The target is a DUF6406 domain-containing protein from Actinomadura, and the sequence used here may cover just one domain of it. Its binding site is made mostly of β-strands, with a few loop residues alongside. The binder is a nanobody of 122 residues.

Target sequence: MAVHNVVLQRNMQRQTEYARFMAPHARDTGDPRGPEVTLVTVVNGDENRHVLHRGDRFSVGEETWQVDRAELIGDTDWAVYLNRVA

Starting nanobody: QVQLQESGGGLVQAGGSLRLSCAASGRTSSIYLMGWFRQAPGKEREFVAAVEWRDGVTYNADSVKGRFTISRDNAKNTVSLQMNSLKPEDTAVYYCAASRPNGFFPRSINYWGQGTQVTVSS

Structure prediction before any mutation:
Amino acid sequence: MAVHNVVLQRNMQRQTEYARFMAPHARDTGDPRGPEVTLVTVVNGDENRHVLHRGDRFSVGEETWQVDRAELIGDTDWAVYLNRVA
Amino acid sequence: QVQLQESGGGLVQAGGSLRLSCAASGRTSSIYLMGWFRQAPGKEREFVAAVEWRDGVTYNADSVKGRFTISRDNAKNTVSLQMNSLKPEDTAVYYCAASRPNGFFPRSINYWGQGTQVTVSS
């Protein structure tokens, strides 16, 4: 099964042929699933915002993605790990 | 076991363009992301742009979106950074960087180049 492993960091946007991915915010809310992340995706100029935790799925065009995990790094940074599941 | 060699820095007027290149040699099959950081005087190194070595997917810092374009040439194990519409705040030492899949921040970088100065005058 082909899985696209992606790491998004603060102040970084990922650009594919058809989509942009960004993780503009993440924070610890005490949720047992780990940090809450805000993801923004742009497909054909259409921006979508997603508030997600580990295990949550979201769509990018016809693709389905899942948050594998998020890590807060020091006081100011984060990394969000995503997999394409369909 | 990866060596990185930068080229292309220099002095340019605001609104101008420069193209940076970075050649990788050694055990390049271990590279996941390759790209650029920059460091202005008195500041920490900050991410500029990167490309996935295998898939060619690109990443840009918010501050350079639309002005800088990273590209790769896998046949020559090189990445290039086309810098357009340069501003004085782009003045910095630009460092080529390559990493394994652990994120792309200064502490996670496995290999650094020596740096090349870019100076943008008004």
């Amino acid at each position: 099964m082909a899985v696209h492993n992606v790491v998004l960091q603060r102040n970084m946007q990922r650009q594919t042929e058809y989509a942009r991915f960004m993780a503009p915010h993440a924070r610890d809310t005490g949720d047992p699933r780990g940090p809450e992340v805000t993801l923004v995706t742009v497909v054909n100029g259409d921006e979508n915002r997603h508030v997600l935790h580990r295990g949550d799925r979201f769509s990018v065009g016809e693709e389905t993605w899942q948050v594998d995990r998020a890590e807060l790094i020091g006081d100011t940074d984060w990394a969000v790990y995503l997999n394409r599941v369909a | 076991q990866v060596q990185l060699q930068e080229s292309g820095g220099g002095l340019v007027q605001a609104g101008g363009s420069l193209r940076l290149s970075c050649a990788a040699s050694g055990r390049t099959s271990s590279i996941y992301l390759m790209g650029w950081f920059r460091q202005a005087p008195g500041k920490e190194r900050e991410f500029v742009a990167a490309v996935e070595w295998r898939d060619g997917v690109t990443y840009n810092a918010d501050s350079v979106k639309g002005r800088f374009t990273i590209s790769r040439d896998n046949a020559k194990n090189t990445v290039s950074l086309q810098m357009n519409s340069l501003k004085p705040e782009d003045t910095a030492v630009y460092y080529c960087a390559a990493s394994r899949p652990n994120g792309f921040f200064p502490r996670s970088i496995n290999y650094w180049g020596q740096g090349t100065q870019v100076t943008v005058s008004s």

Residues are numbered sequentially along each chain, not by an antibody scheme. All structures and binding effects described here are computed, not measured.

In the starting model, the nanobody's CDR2 and neighbouring framework lie along the target's N11 to T16. Binder T58 and N60 form backbone-to-backbone hydrogen bonds with target Q15 and Q13, and binder E52 makes a salt bridge with target R14. In CDR3, the backbone of F104 hydrogen-bonds to target Q9, and F105 rests against target Q9 and I73. Each variant is built on the best design so far, called the template, and is compared with it. Mutations are always in the binder.

Up, down, or flat: binding after F105→V in CDR3?

Prediction: Down. The phenylalanine ring lies against target Q9 and I73, whereas the valine variant has no dependable bound model. Valine is also hydrophobic, but it is short and branches close to the backbone, so it probably cannot cover the same surface. The template keeps F105.

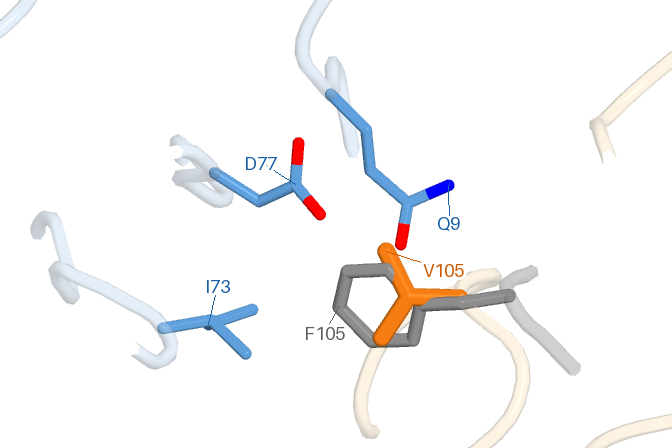
F105→V beside target Q9, I73 and D77, with the old side chain in gray, the new one in orange and target residues in blue. Here and below, any dashes link polar atoms that lie close in one sampled model; a bond that most other predictions lack is treated as absent in the text.

Is this binder improved by P101→G in CDR3?

Prediction: It appears so. Neither proline nor glycine makes lasting contact with the target, but over in CDR2, Y59 gains contact with target V6. Proline restricts the backbone and glycine frees it, so the loop may settle in a way that seats the whole binder better. G101 joins the template.

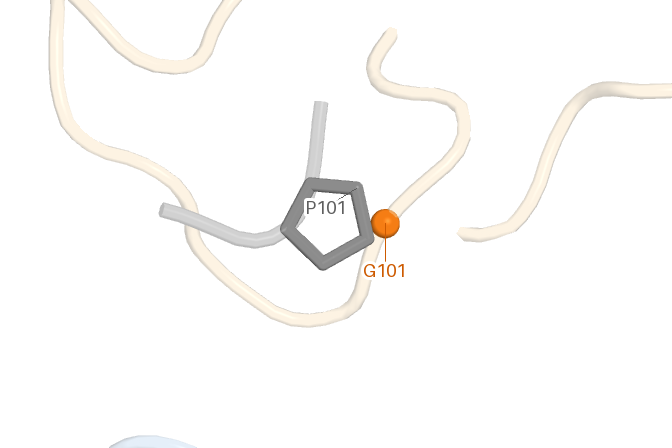
P101→G, with no target residue near enough to be drawn.

Is binding to the target worse or better with T58→R in CDR2?

Prediction: Better. Threonine and arginine make the same backbone hydrogen bond with target Q15. The mutation replaces a short, branched side chain with a long, charged one, yet arginine finds no new partner, so the contacts leave the gain unexplained. R58 is carried forward.

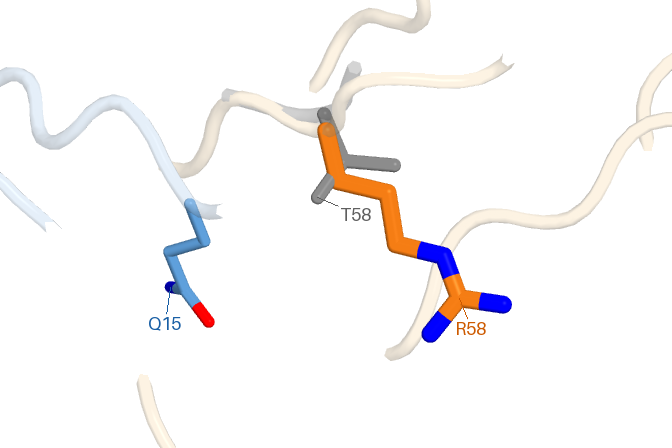
T58→R next to target Q15.

Does binding go up, go down or stay flat after Y32→H in CDR1?

Prediction: It stays about flat. In the current template, Y32 only grazes target H4 and N5. The smaller histidine has no consistent contact, and binder E52 loses a hydrogen bond to target H4. These contacts at the edge of the site seem to contribute little. Y32 stays.

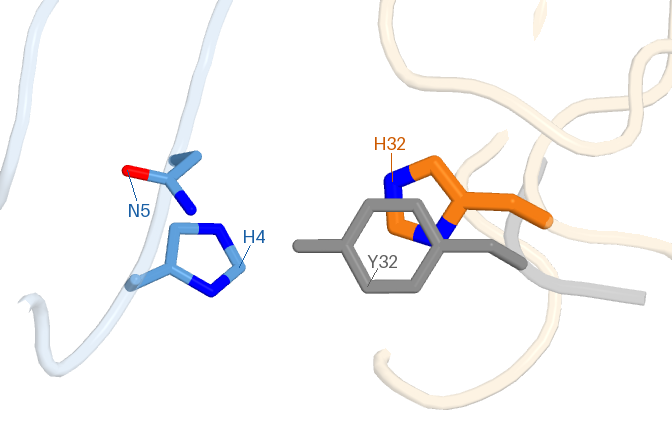
Y32→H near target H4 and N5.

Is the binder improved by Y32→F in CDR1 together with F105→G in CDR3?

Prediction: It appears not; binding worsens sharply. The variant cannot be placed on the target with confidence. Y32→F removes a hydroxyl from a residue that merely brushes target H4 and N5, while F105→G removes a whole ring that sits against target Q9 and A79. The earlier valine result makes the lost ring the likelier cause, though this pair does not separate the two effects. Neither mutation is kept.

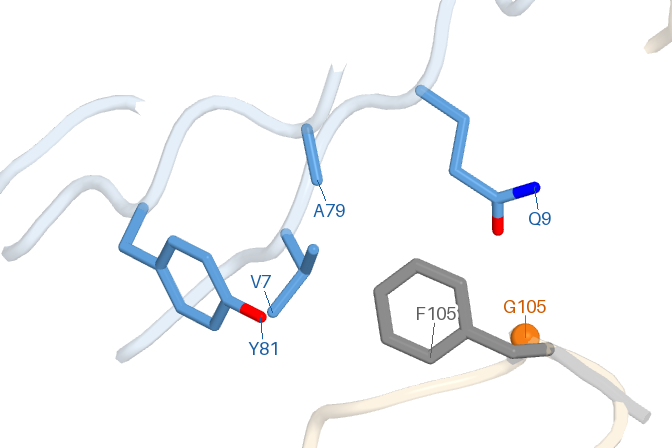
F105→G with target V7, Q9, A79 and Y81, the variant overlaid on the template's pose.

Is binding worse or better with R58→Q in CDR2?

Prediction: Neither; it is essentially unchanged. Glutamine preserves the backbone hydrogen bond to target Q15. It is fairly long and flexible but neutral, which suggests that arginine's positive charge is not what matters here. The template retains R58.

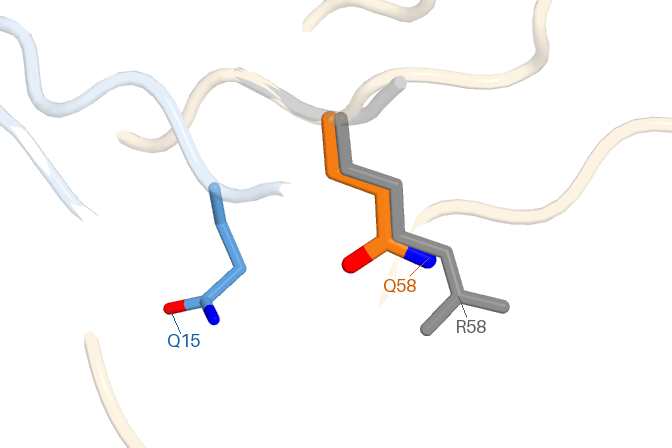
R58→Q next to target Q15.

Up, down, or flat: binding after N102→R and F105→Y, both in CDR3?

Prediction: Down. N102 lies against target N5 and hydrogen-bonds to its backbone. Arginine still touches and hydrogen-bonds to N5, but no longer through that residue's backbone. At 105, tyrosine keeps the contact with target Q9 and loses the one with A79. A polar hydroxyl may fit poorly beside the small, nonpolar alanine, or the altered hydrogen bond may be less favorable. Either mutation could be responsible, and both are dropped.

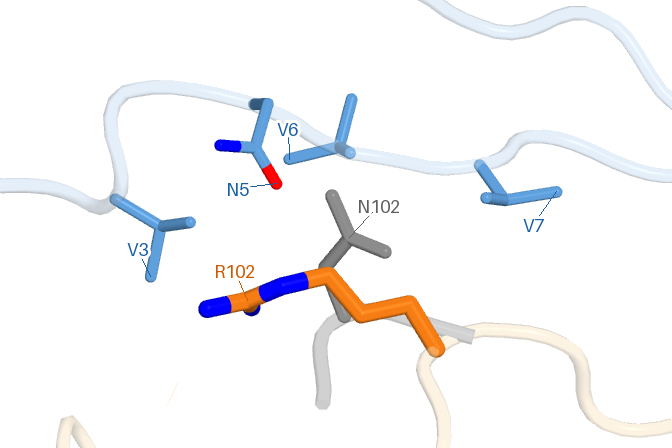
N102→R among target V3, N5, V6 and V7.

Is this binder improved by R58→N in CDR2?

Prediction: It appears not; binding becomes much worse. R58 pairs its backbone with target Q15, but with asparagine no reliable complex emerges. This is striking because glutamine, just one methylene longer, is tolerated. Asparagine is less suited to an extended strand, and its amide can compete for nearby backbone hydrogen bonds, so it may disturb the pairing. That remains a guess without a model to inspect. R58 stays.

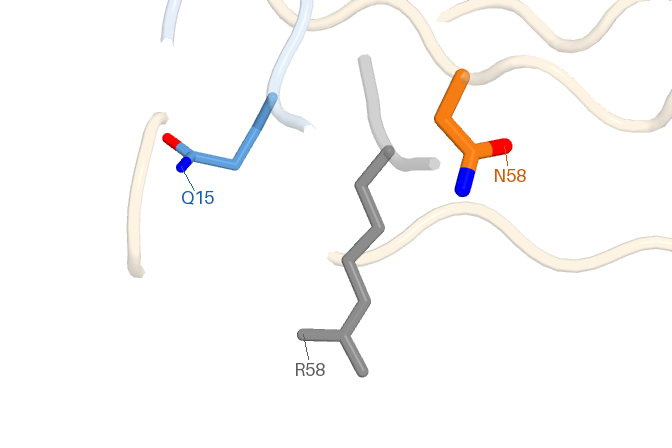
R58→N next to target Q15.

Is binding to the target worse or better with N102→Y in CDR3?

Prediction: Neither; it is about the same. Tyrosine gives up asparagine's hydrogen bond to the backbone of target N5, but stays against that residue and spreads onto target V7 and Y81. The broader contact plausibly offsets the lost polar bond. The template keeps N102.

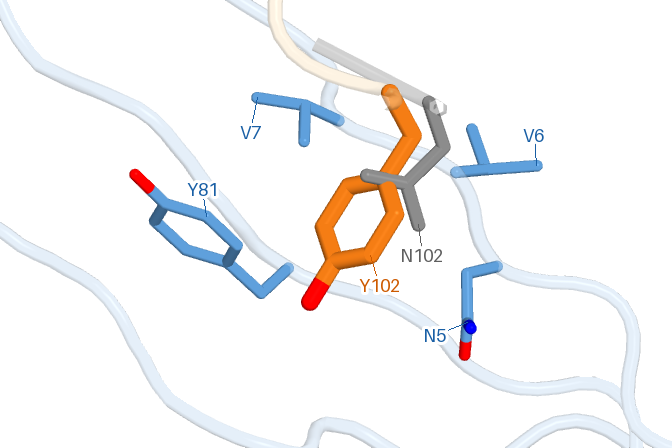
N102→Y with target N5, V6, V7 and Y81.

Up, down, or flat: binding after G103→R in CDR3?

Prediction: Up, by a large margin. Glycine just skims target V7, and arginine extends that light contact to target Q9 and Y81. Nearby, binder F105 regains contact with target I73, while binder E52 loses its hydrogen bond to target H4. Arginine's own contacts look too faint to account for so large a gain. It may help seat the loop, and it brings a positive charge toward the strand carrying target E71, although no salt bridge is seen at this stage. R103 enters the template.

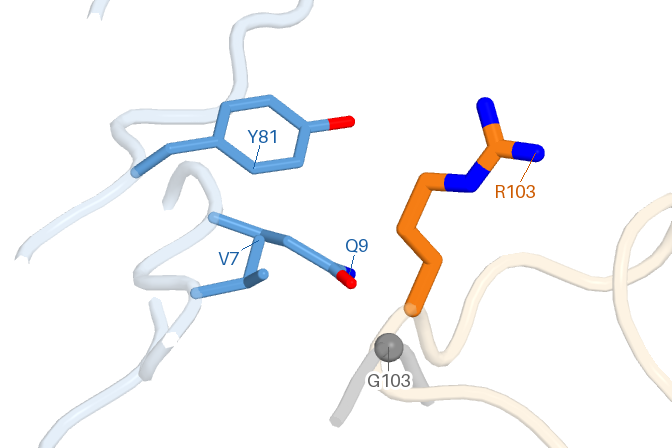
G103→R with target V7, Q9 and Y81.

Is the binder improved by F105→N in CDR3?

Prediction: It appears not; binding worsens greatly. F105 now covers target Q9, I73 and A79, whereas asparagine makes only glancing contact with Q9. A small polar amide is a poor substitute for a ring on the nonpolar surface of isoleucine and alanine. Together with the valine result, this suggests that the position needs both size and hydrophobicity. F105 is retained.

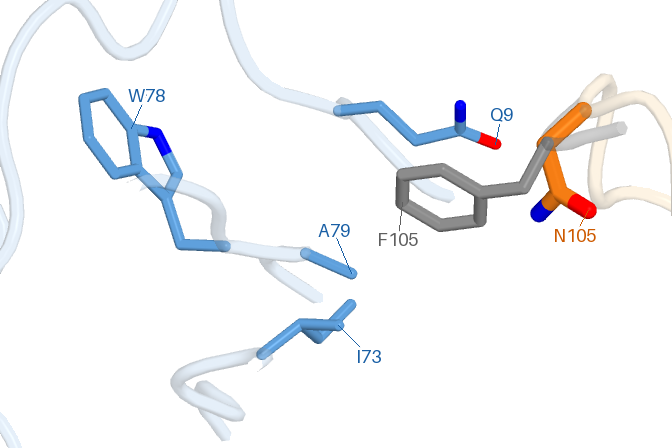
F105→N with target Q9, I73, W78 and A79.

Is binding worse or better with S108→D and I109→F, both in CDR3?

Prediction: Better. The mutations add a negative charge and an aromatic ring, yet neither position has sustained contact with the target before or after. The difference appears at binder F104, which now rests against target Q9 and M12. The pair may support the loop in a shape that presents F104 more closely, but the credit cannot be assigned to either mutation alone. Both are carried forward.

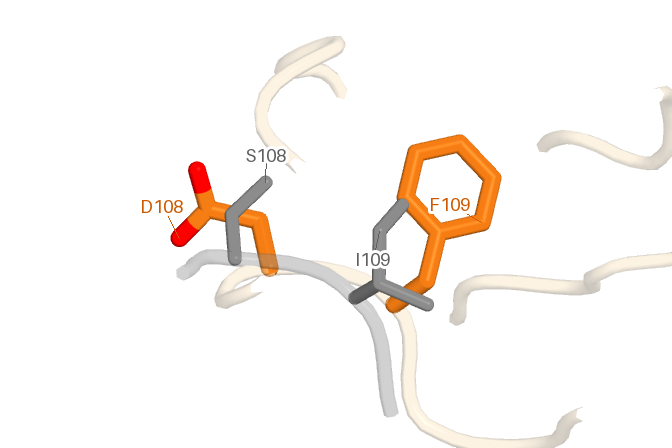
S108→D and I109→F, with no target residue within drawing range.

Does binding go up, go down or stay flat after R103→H in CDR3?

Prediction: It goes down. In the updated template, R103 forms a salt bridge with target E71. Histidine instead lies against target Y81 and hydrogen-bonds to it. Being shorter and mostly uncharged at neutral pH, it cannot readily replace the ion pair, and its new contacts apparently do not make up the difference. R103 stays.

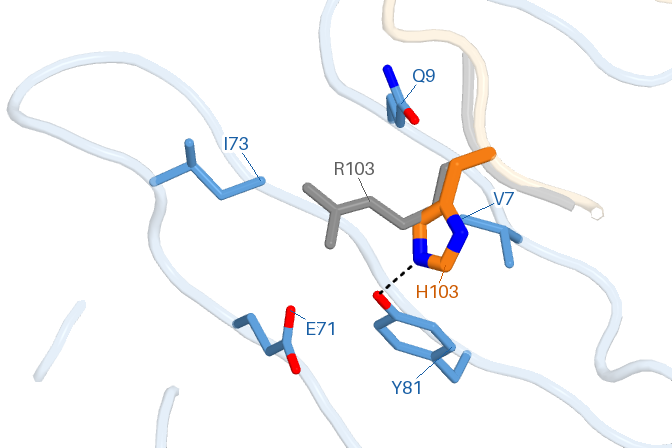
R103→H with target V7, Q9, E71, I73 and Y81.

Is this binder improved by R103→S at the same position?

Prediction: It appears not; binding worsens. Serine loses the salt bridge to target E71 and hardly reaches target Q9. In CDR2, Y59 also loses contact with target M12. Serine is polar but has neither arginine's length nor its charge, which supports the idea that reaching E71 matters. The template is unchanged.

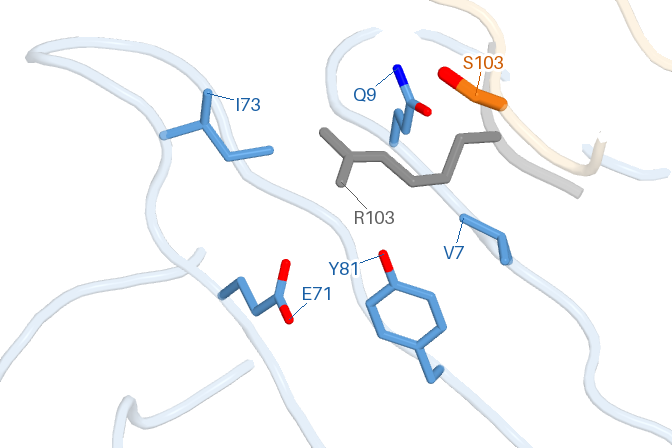
R103→S with target V7, Q9, E71, I73 and Y81.

Is binding to the target worse or better with R58→L in CDR2?

Prediction: Neither; it is roughly unchanged. The backbone hydrogen bond to target Q15 survives with a nonpolar side chain. Arginine, glutamine and leucine thus perform alike, while threonine does less well and asparagine much less well. The position may prefer a side chain that is neither polar nor branched right next to the backbone, though the contacts do not establish this. R58 remains.

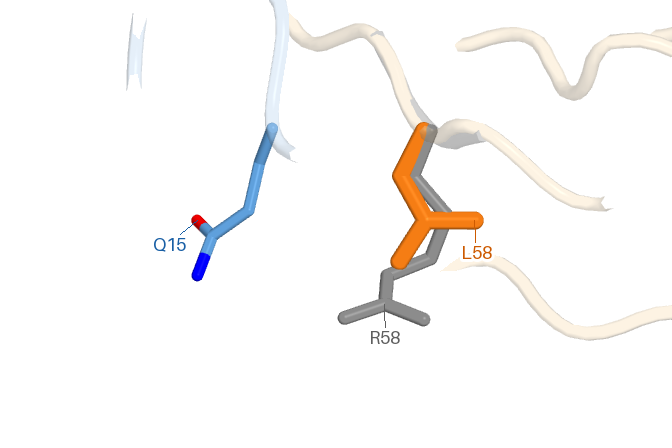
R58→L next to target Q15.

Up, down, or flat: binding after R103→M and F104→Y, both in CDR3?

Prediction: Far down. Methionine is long but neutral, and it settles against target V7 and Y81 with no salt bridge to E71. Tyrosine at 104 still contacts target Q9 and M12, but the backbone hydrogen bond to Q9 disappears. Binder N102 also comes away from target V7. Losing the ion pair fits the histidine and serine results, and a shifted loop may deepen the loss, but each mutation's share is unknown. Neither is adopted.

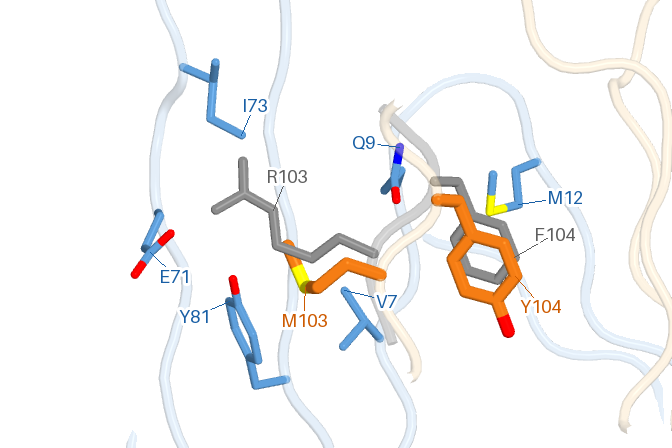
R103→M and F104→Y with target V7, Q9, M12, E71, I73 and Y81.

Is the binder improved by V57→T and Y59→I, both in CDR2?

Prediction: It appears not; binding worsens. Threonine is close to valine in shape and keeps its contacts with target R14 and T16. Isoleucine, like tyrosine, lies against target M12 and R14, but the hydrogen bond to R14 is gone. That bond and the aromatic ring are plausible sources of the loss, although the added polarity at 57 may also contribute. The template keeps V57 and Y59.

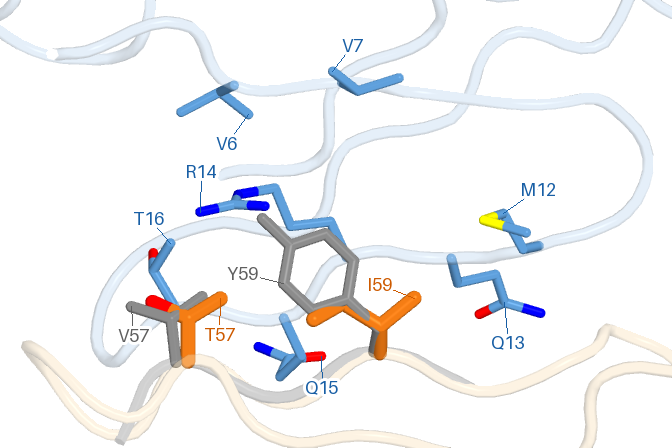
V57→T and Y59→I with target V6, V7, M12, Q13, R14, Q15 and T16.

The best design overall carries T58→R, P101→G, G103→R, S108→D and I109→F. It is predicted to bind far better than the starting nanobody, and its interface is modelled with confidence.

Final nanobody: QVQLQESGGGLVQAGGSLRLSCAASGRTSSIYLMGWFRQAPGKEREFVAAVEWRDGVRYNADSVKGRFTISRDNAKNTVSLQMNSLKPEDTAVYYCAASRGNRFFPRDFNYWGQGTQVTVSS

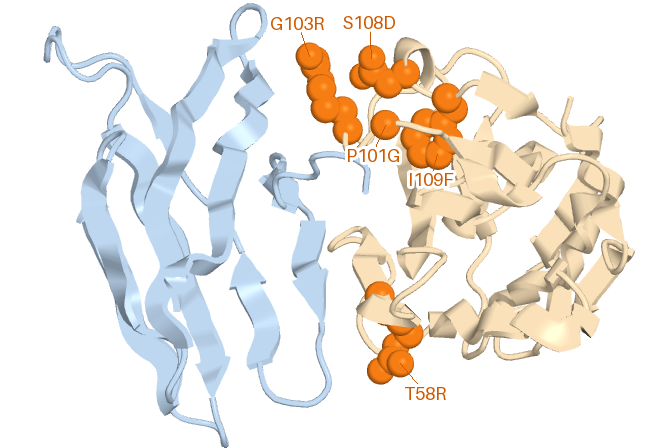
The whole final complex, with the target in pale blue, the binder in pale orange and the side chains that differ from the start as orange spheres.

The predictions favor a binder that holds two neighbouring parts of this target. Along the target's N11 to T16, binder positions 58, 60 and 62 pair their backbones with Q15, Q13 and N11. Position 58 accepts arginine, glutamine or leucine. Binder F47 and Y59 cover target M12, while an acidic side chain at 52 and a hydrogen-bonding tyrosine at 59 engage target R14, with V57 alongside. Of these side chains, F47 and E52 are never varied, and V57 and Y59 only together.

In CDR3, the predictions favor a long, positive side chain at 103 to reach target E71, and a large, nonpolar ring at 105 over target Q9 and I73. Between them, F104 rests on target Q9 and M12 and hydrogen-bonds to Q9 through its backbone. Position 102 can meet the target's N5 and V7 with either asparagine or tyrosine. Glycine at 101 and the D108 and F109 pair are also favored, probably for their effect on the loop, since they make no steady contact themselves.

The computed results argue against smaller or polar replacements for F105, short or neutral replacements for R103, and asparagine at 58. They also caution against changes that cost the binder its hydrogen bonds to target Q9 or R14.